# Designing a minibinder against D-octopine dehydrogenase

The target is D-octopine dehydrogenase from Pseudomonas aeruginosa.

Target sequence: MEIGFSCITAVIHPAPALMNAGWIESTGGDFFFYRQGMSRAVVDVMEGVDRERLAIAERYGFALPSTLALMNAYYHARFTSLADFARHSTEHNHTKMTPASLRHRFIAQDVPYVLVPWYELGRKAGIEARTIQSLIQLASLVHNENYLETGRTLRKLGLQQEDREGILAAAGDSQRAQPLRHAGYATAHC

Starting binder sequence: SISKEDRLAIILLLMILMGYPIGDDFDEEEEEFIDKLIDSDLSPEELQKAVQKFFMEKAQRQQ

A model of the two together, with the target as the first chain:
């Protein structure tokens, strides 16, 4: 079971996977992803991603819950920090949970499908999301792929506008925004 | 009030910013939910709560 269904997996998964890449490759993932892989420095990067996400959301008018708040709500828990969660969650430390290789959805899905759109929304709103950008660049190098081009860019999502008001205004009085149901997502139809 | 197209854009922004991986297509449940929300009179704040609730409930059912 994907416990937590990790409502915010792109905060939780890419940073520890990328920052422990050598450990993953050398051991086949034979360590505890949370208790061992999410050291203080790794958690600092994870928290940087979440701060950037929340700052971007604020620029678009949304006061979203932090990743920690969402995890506490979902698990009915009271962890005081992501570090506390990583160290003490029995559910996430029951098994090692570490990917066996770097070609794993923790990177190959979360980076192009979530971090890339966050980065582009931030750039459009004037937020320099350096932590998110760094993870996208590392993932791109590790996978020999330009995720800023192949990922779910605002252009591919049909959300390319010059500003926040432009995005909402382009959604205006017409039905054209529905490409998400018929065309905007069709290029890689499963 | 907010047009259907504006509601769709708001719903997409919320999905993205909450970390939902928007793939190439929505599945049937997602389409039904989005259609219902587009037709609603919900405020942006109410849309946020509805989107969050939907995704939390969907995650629990897919266990």
């Amino acid at each position: 079971m994907e416990i937590g269904f990790s409502c915010i997996t792109a905060v939780i998964h890419p940073a520890p996977a990328l920052m422990n890449a050598g450990w993953i490759e050398s051991t086949g993932g034979d360590f505890f992803f949370y208790r061992q892989g999410m050291s203080r420095a790794v958690v600092d990067v994870m928290e940087g991603v979440d701060r950037e996400r929340l700052a971007i959301a604020e620029r678009y008018g949304f006061a979203l819950p932090s990743t920690l708040a969402l995890m506490n709500a979902y698990y009915h828990a009271r962890f005081t920090s992501l570090a506390d969660f990583a160290r003490h969650s029995t559910e996430h430390n029951h098994t090692k949970m570490t990917p066996a290789s770097l070609r794993h959805r923790f990177i190959a899905q979360d980076v192009p499908y979530v971090l890339v759109p966050w980065y582009e929304l931030g750039r459009k709103a004037g937020i320099e999301a350096r932590t998110i950008q760094s993870l996208i660049q590392l993932a791109s190098l590790v996978h020999n792929e330009n995720y800023l081009e192949t990922g779910r860019t605002l252009r591919k999502l049909g959300l390319q506008q010059e500003d926040r008001e432009g995005i909402l205004a382009a959604a205006g009085d017409s039905q054209r925004a529905q490409p998400l149901r018929h065309a905007g997502y069709a290029t890689a139809h499963c | 009030s907010i047009s259907k197209e504006d509601r769709l854009a708001i719903i997409l922004l919320l999905m993205i910013l909450m970390g939902y991986p928007i793939g190439d297509d929505f599945d049937e449940e997602e389409e039904e939910f989005i259609d219902k929300l587009i037709d609603s009179d919900l405020s942006p704040e109410e849309l946020q709560k509805a989107v969050q609730k939907f995704f939390m409930e969907k995650a629990q059912r897919q266990q």

Every structure and outcome here is computed, and none rests on a binding measurement.

## 1. L13K and P21H

Q: Binder L13, in helix 1, rests against target L121 and I167, while loop residue P21 grazes target Q109, Y113 and V114. What do L13K and P21H do?

A: Predicted affinity decreases sharply, and the mutant cannot be placed reliably on the target. Burying a charged lysine among hydrocarbon side chains is probably costly, though the histidine may contribute.

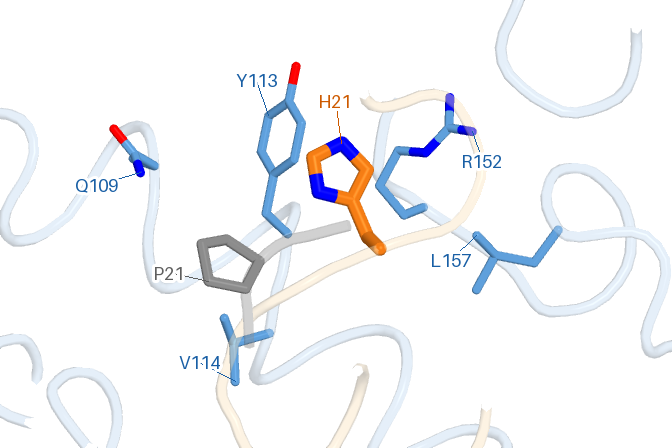
P21H overlaid on the earlier pose, with the old side chain gray, the new one orange, and target residues including Q109, Y113 and V114 blue. Dashes in these pictures mark polar contacts in a single prediction; the description keeps to bonds found in a majority of the models.

## 2. I16M and L17V

Q: In helix 1, binder I16 touches target P117, L121 and L157, and binder L17 touches target A57, F62 and L121. Their backbones hydrogen-bond to target W118 and R53, respectively. How do I16M and L17V fare?

A: The pair is predicted to bind far worse, with no dependable placement. Both replacements are hydrophobic, so shape likely matters: methionine is more flexible than isoleucine, and valine is shorter than leucine.

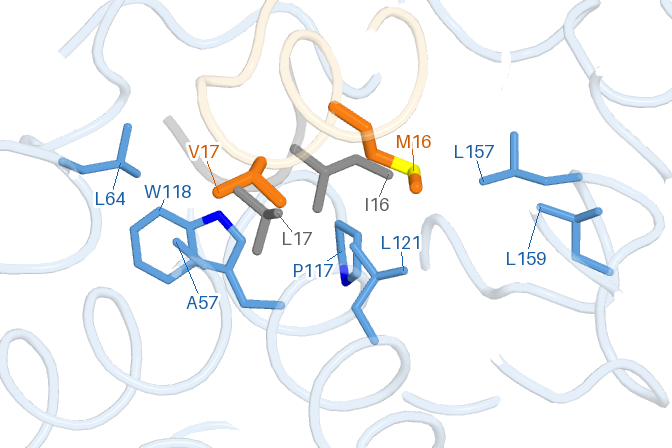
I16M and L17V near target A57, P117, W118 and L121.

## 3. S3N and L12A

Q: Binder S3 lies in a loop without lasting target contact, and L12 in helix 1 leans on target L159. What follows from S3N with L12A?

A: A large predicted loss follows, and the binding mode becomes uncertain. Alanine may be too short to cover target L159, although its effect cannot be separated from that of S3N.

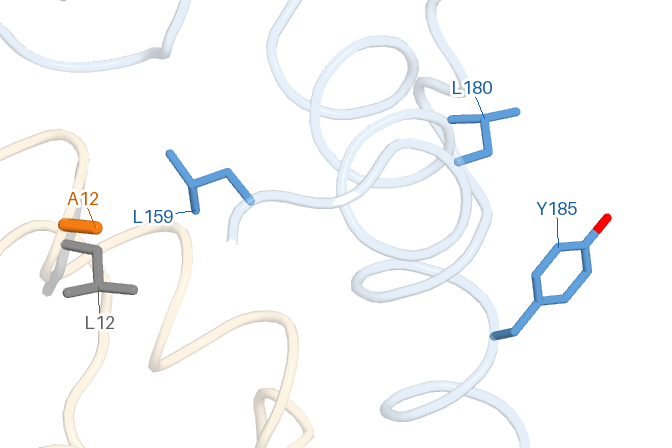
L12A with target L159, L180 and Y185.

## 4. D6E and D25P

Q: Binder D6, in helix 1, has no consistent target partner, and loop residue D25 only brushes target H189. What happens with D6E and D25P?

A: The mutant underperforms in silico and has no trustworthy pose. The old contacts do not explain this; proline might restrict the loop's shape.

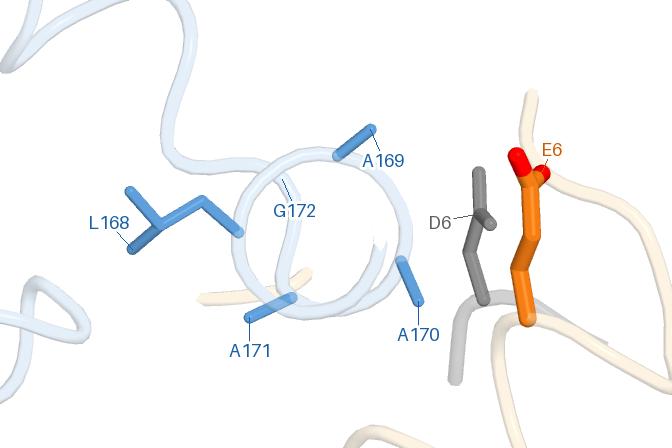
D6E beside target residues L168 to G172.

## 5. S3R and I22T

Q: Binder loop residue I22 lies against target L157 and Y185, while binder S3 has no regular contact. How does the calculation treat S3R with I22T?

A: It disfavors the pair and leaves the pose unresolved. Threonine keeps isoleucine's branching but is smaller and polar, which plausibly suits this hydrophobic patch less well. The arginine may also matter.

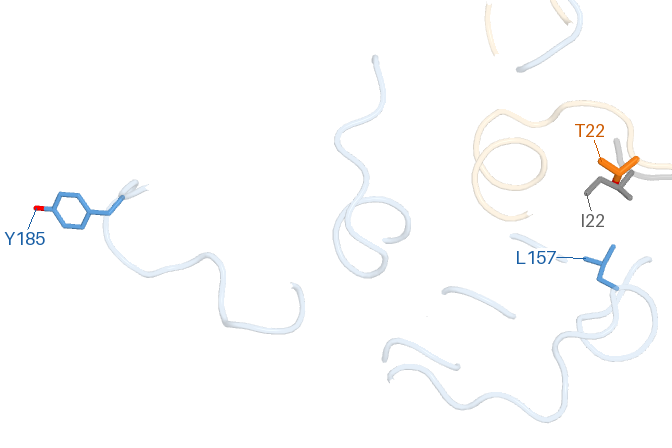
I22T next to target L157 and Y185.

## 6. L17A and D25F

Q: Binder L17 reaches target A57, F62 and L121, whereas binder D25 skims target H189. What if L17A shrinks one side chain and D25F enlarges the other?

A: Predicted affinity decreases greatly, and no clear complex emerges. Both mutants that shorten residue 17 lose heavily, suggesting that leucine fills useful space, though each carries a second replacement.

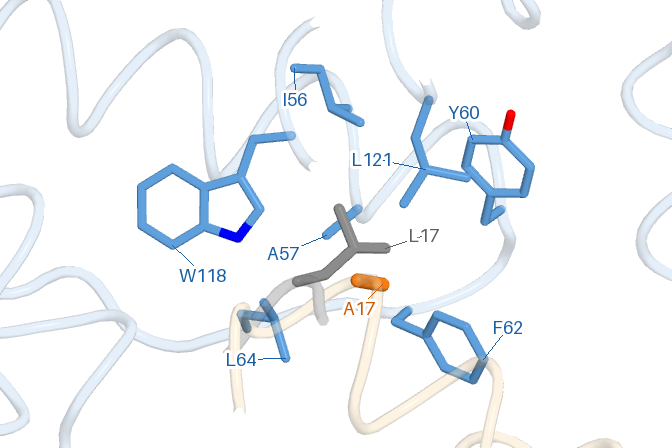
L17A among target I56, A57, F62 and L121.

## 7. L13I and K36R

Q: Binder L13 contacts target L121 and I167, and binder K36, in helix 2, makes no persistent target contact. What comes of L13I with K36R?

A: This mutant is predicted to bind better and becomes the current lead, carrying both replacements forward. Binder I13 keeps both partners and adds target Y60, while binder L17 loses target F62 and R36 stays unengaged. Isoleucine's branching may fit this hydrophobic site better, but neither replacement is tested alone.

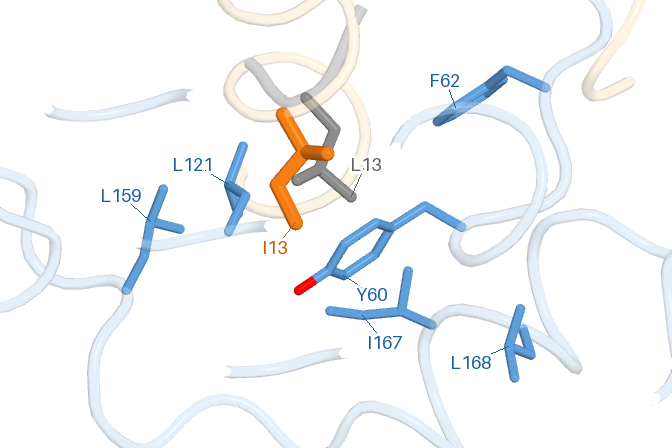
L13I with target Y60, L121 and I167.

## 8. P44F and Q52Y

Q: In helix 3, binder P44 touches target A171, and binder Q52 touches target L70. What do the aromatic replacements P44F and Q52Y bring?

A: Predicted affinity is essentially unchanged, so the current lead stays. Binder F44 adds target G61 and F62, and binder Y52 adds target P65. Elsewhere, target F62 gains partners, but contacts with target C7, L64 and A170 are lost, so the changes may cancel.

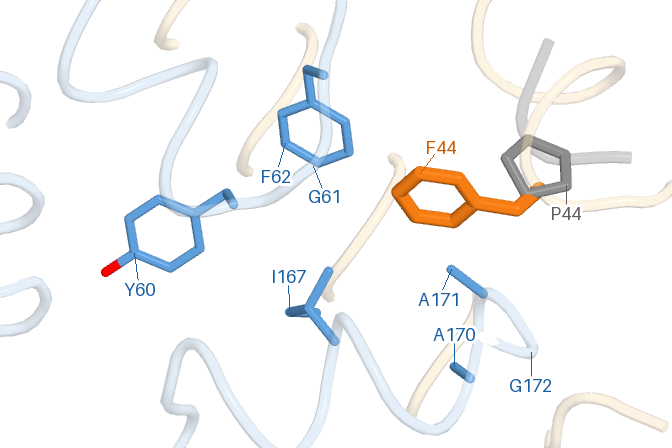
P44F near target G61, F62 and A171.

## 9. I13F and L17I

Q: Binder I13 sits against target Y60, L121 and I167. Binder L17 meets target I56, A57 and L121, and its backbone bonds to target R53. How do I13F and L17I perform?

A: They underperform in silico. The binder shifts, with F13 trading target I167 for F62. Binder I17 reaches target L64 and W118 but loses L121 and the hydrogen bond. The altered shapes may keep helix 1 from seating as before.

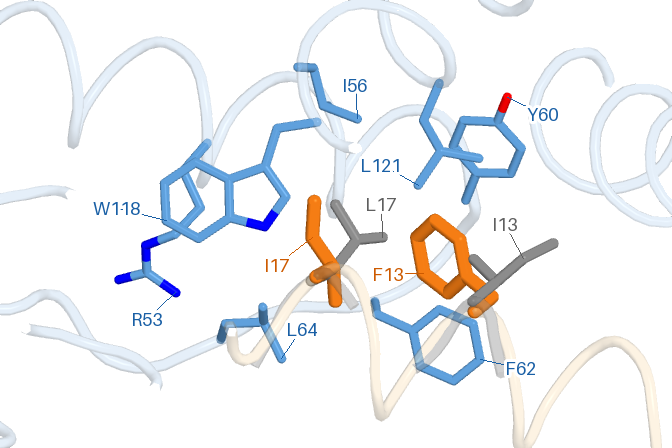
I13F and L17I with target R53, Y60, F62 and W118.

## 10. I13R and L14R

Q: Next to binder I13, which faces target Y60, L121 and I167, binder L14 covers target F62. What is the effect of I13R with L14R?

A: The calculation strongly disfavors them and finds no reliable arrangement. As with L13K, the likely problem is charge pressed against a largely nonpolar surface.

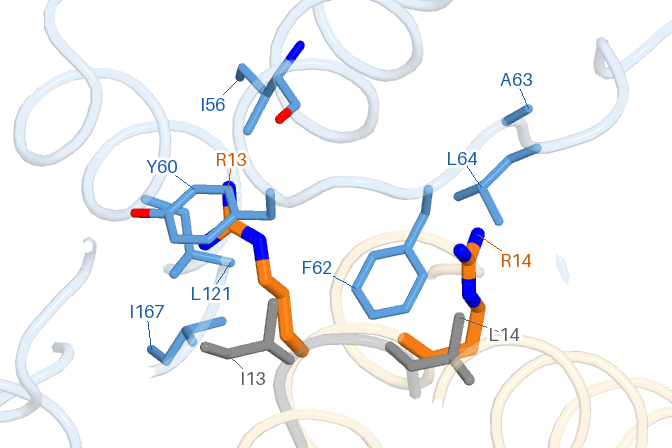
I13R and L14R overlaid on the earlier pose, near target Y60, F62, L121 and I167.

## 11. L42Y and F55M

Q: Binder loop residue L42 has no stable target contact, while F55 in helix 3 rests on target C7. Where do L42Y and F55M lead?

A: They give a predicted gain, and both enter the current lead. The pose moves, yet binder Y42 finds no steady partner and binder M55 only grazes target I3. These contacts do not explain the gain, which may come indirectly from how the binder sits.

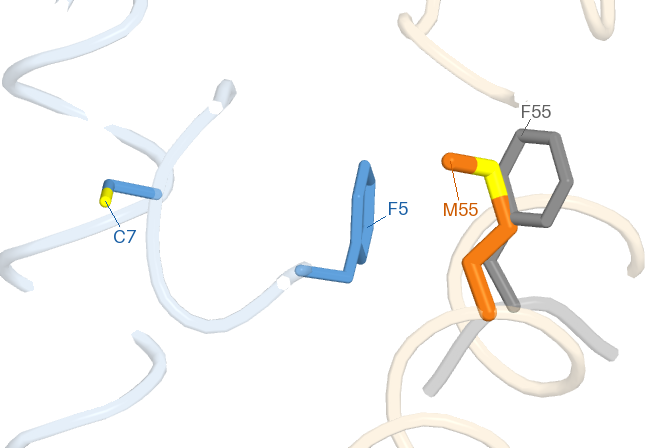
F55M beside target F5 and C7.

## 12. I22V and Q63I

Q: Binder I22 now touches target L157 and makes a backbone hydrogen bond to target R152. The binder's terminal Q63 brushes target Y74. What do I22V and Q63I change?

A: The mutant is predicted to bind worse. In a shifted pose, binder V22 keeps target L157 but loses the hydrogen bond, and binder I63 meets target I3. The lost bond may outweigh the new contact.

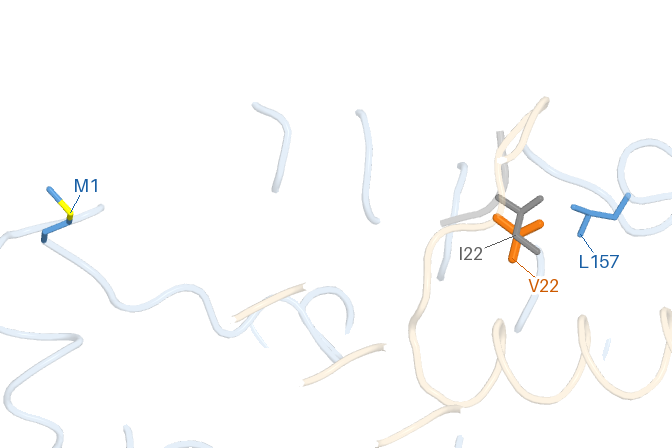
I22V with target M1 and L157.

## 13. L12Q and Y42H

Q: Binder L12 lies on target L159, and binder Y42 lacks a regular target partner. How does L12Q with Y42H compare?

A: It underperforms by a wide margin in silico. The binder moves, although Q12 still touches target L159. A polar amide is probably a poor partner for leucine, so keeping a contact need not preserve its value. Y42H may share responsibility.

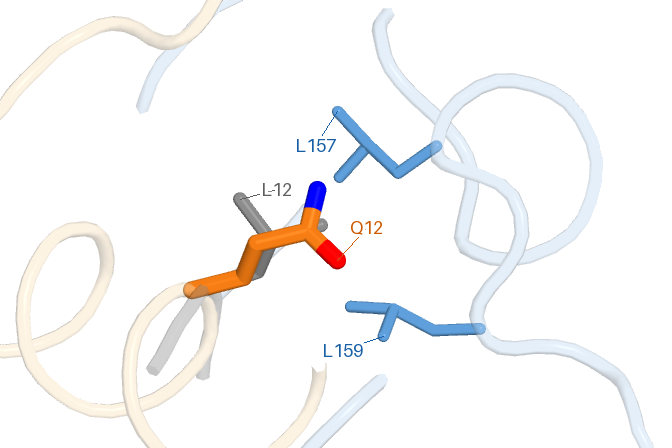
L12Q near target L157 and L159.

## 14. L14Q and Q62R

Q: Binder L14 contacts target F62. In helix 3, binder Q62 rests against target I3 and hydrogen-bonds to its backbone. What results from L14Q and Q62R?

A: The predicted loss is large. Binder Q14 touches target F62 and L64, while binder R62 touches target I3 and G4 without the hydrogen bond. The repositioned binder gains contacts at target G61 and F62, but its G23, Q48 and M56 let go of target R152, L64 and Y74, respectively. Added polarity in helix 1 and lost outer contacts could both contribute.

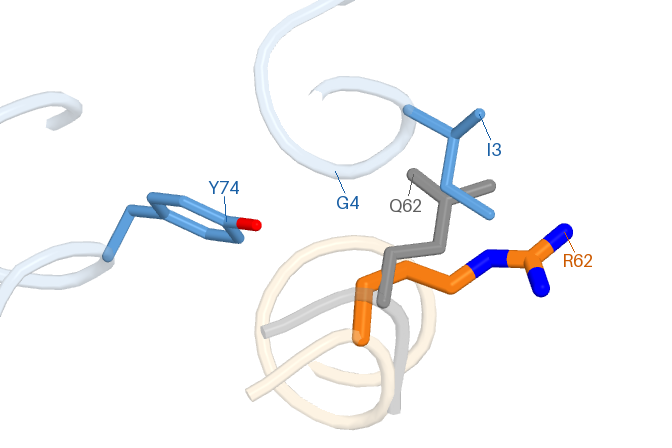
Q62R near target I3, G4 and Y74, with the old binder overlaid on the new pose.

## 15. P21L and L47K

Q: Binder P21 now sits against target M1 and I3, while binder L47, in helix 3, has no lasting target contact. What about P21L with L47K?

A: The mutant is predicted to bind much worse, and its position is uncertain. Removing proline may loosen the loop, or lysine may disturb the binder's own packing.

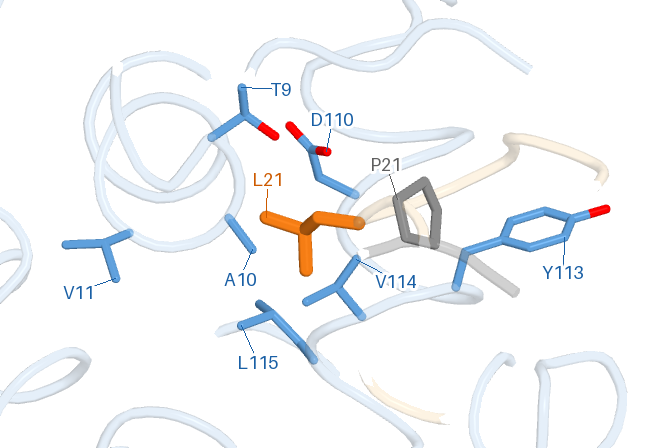
P21L overlaid on the earlier pose, with target residues including V11, Y113 and V114.

## 16. I16L and Q52M

Q: Binder I16 touches target P117 and bonds through its backbone to target W118; binder Q52 meets target L70. How do I16L and Q52M affect the prediction?

A: Predicted affinity decreases. Binder L16 retains both interactions, M52 switches to target P65, and binder D6 reaches target A170 as the pose shifts. The contacts offer no clear cause.

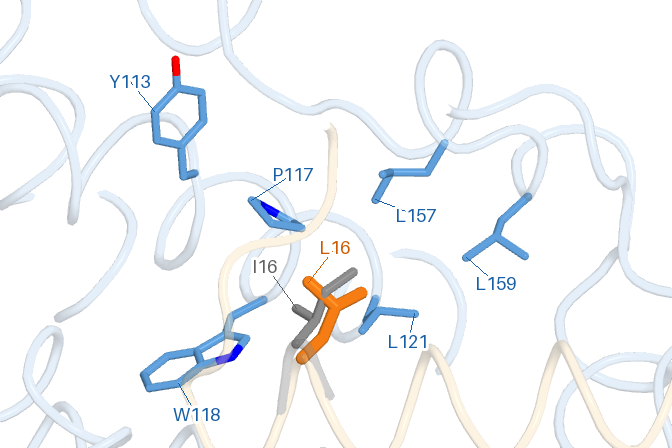
I16L beside target P117, W118 and L121.

## 17. I16A and Y42Q

Q: With binder I16 against target P117 and bonded to W118, and binder Y42 unengaged, what do I16A and Y42Q do?

A: They are heavily disfavored by the calculation. Binder A16 keeps the backbone bond but loses target P117, and a shift again brings binder D6 to target A170. Side-chain bulk at position 16 probably matters, though Y42Q may contribute too.

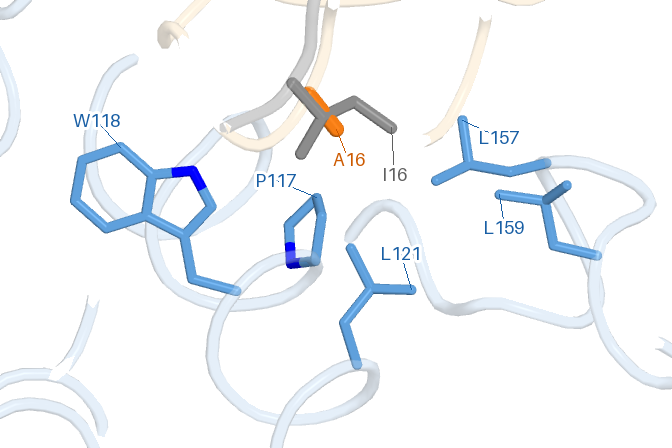
I16A with target P117, W118 and L157.

## What the target wants

The best design is mutant 11, which carries L13I, K36R, L42Y and F55M. It is predicted to bind far better than the start, with a confidently modelled interface.

Final binder sequence: SISKEDRLAIILILMILMGYPIGDDFDEEEEEFIDRLIDSDYSPEELQKAVQKFMMEKAQRQQ

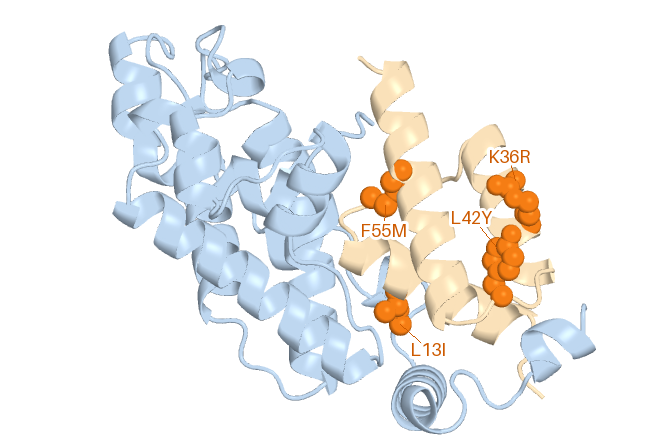
The final complex, with the target pale blue, the binder pale orange, and side chains that differ from the start as orange spheres.

The predictions favor an aliphatic face on helix 1. Binder I10 and L14 cover target F62, L12 meets target L159, and M18 meets target L64. Shape appears important at the center: isoleucine at 13 against target Y60 and L121, isoleucine at 16 against target P117, and leucine at 17 against target I56, A57 and L121.

In the following loop, they favor keeping binder P21 near target M1 and I3, and I22 on target L157. Target R152 takes backbone hydrogen bonds from binder I22 and G23 and a salt bridge from acidic D24. Along helix 3, binder Q48 and Q62 hydrogen-bond to the target backbone, while M56 and Q60 rest on target Y74.

The predictions argue against charged, polar or shortened side chains on the hydrophobic face of helix 1, and show no benefit from aromatics at binder positions 44 and 52 together. Because every mutant pairs two replacements, each single-position preference remains an inference.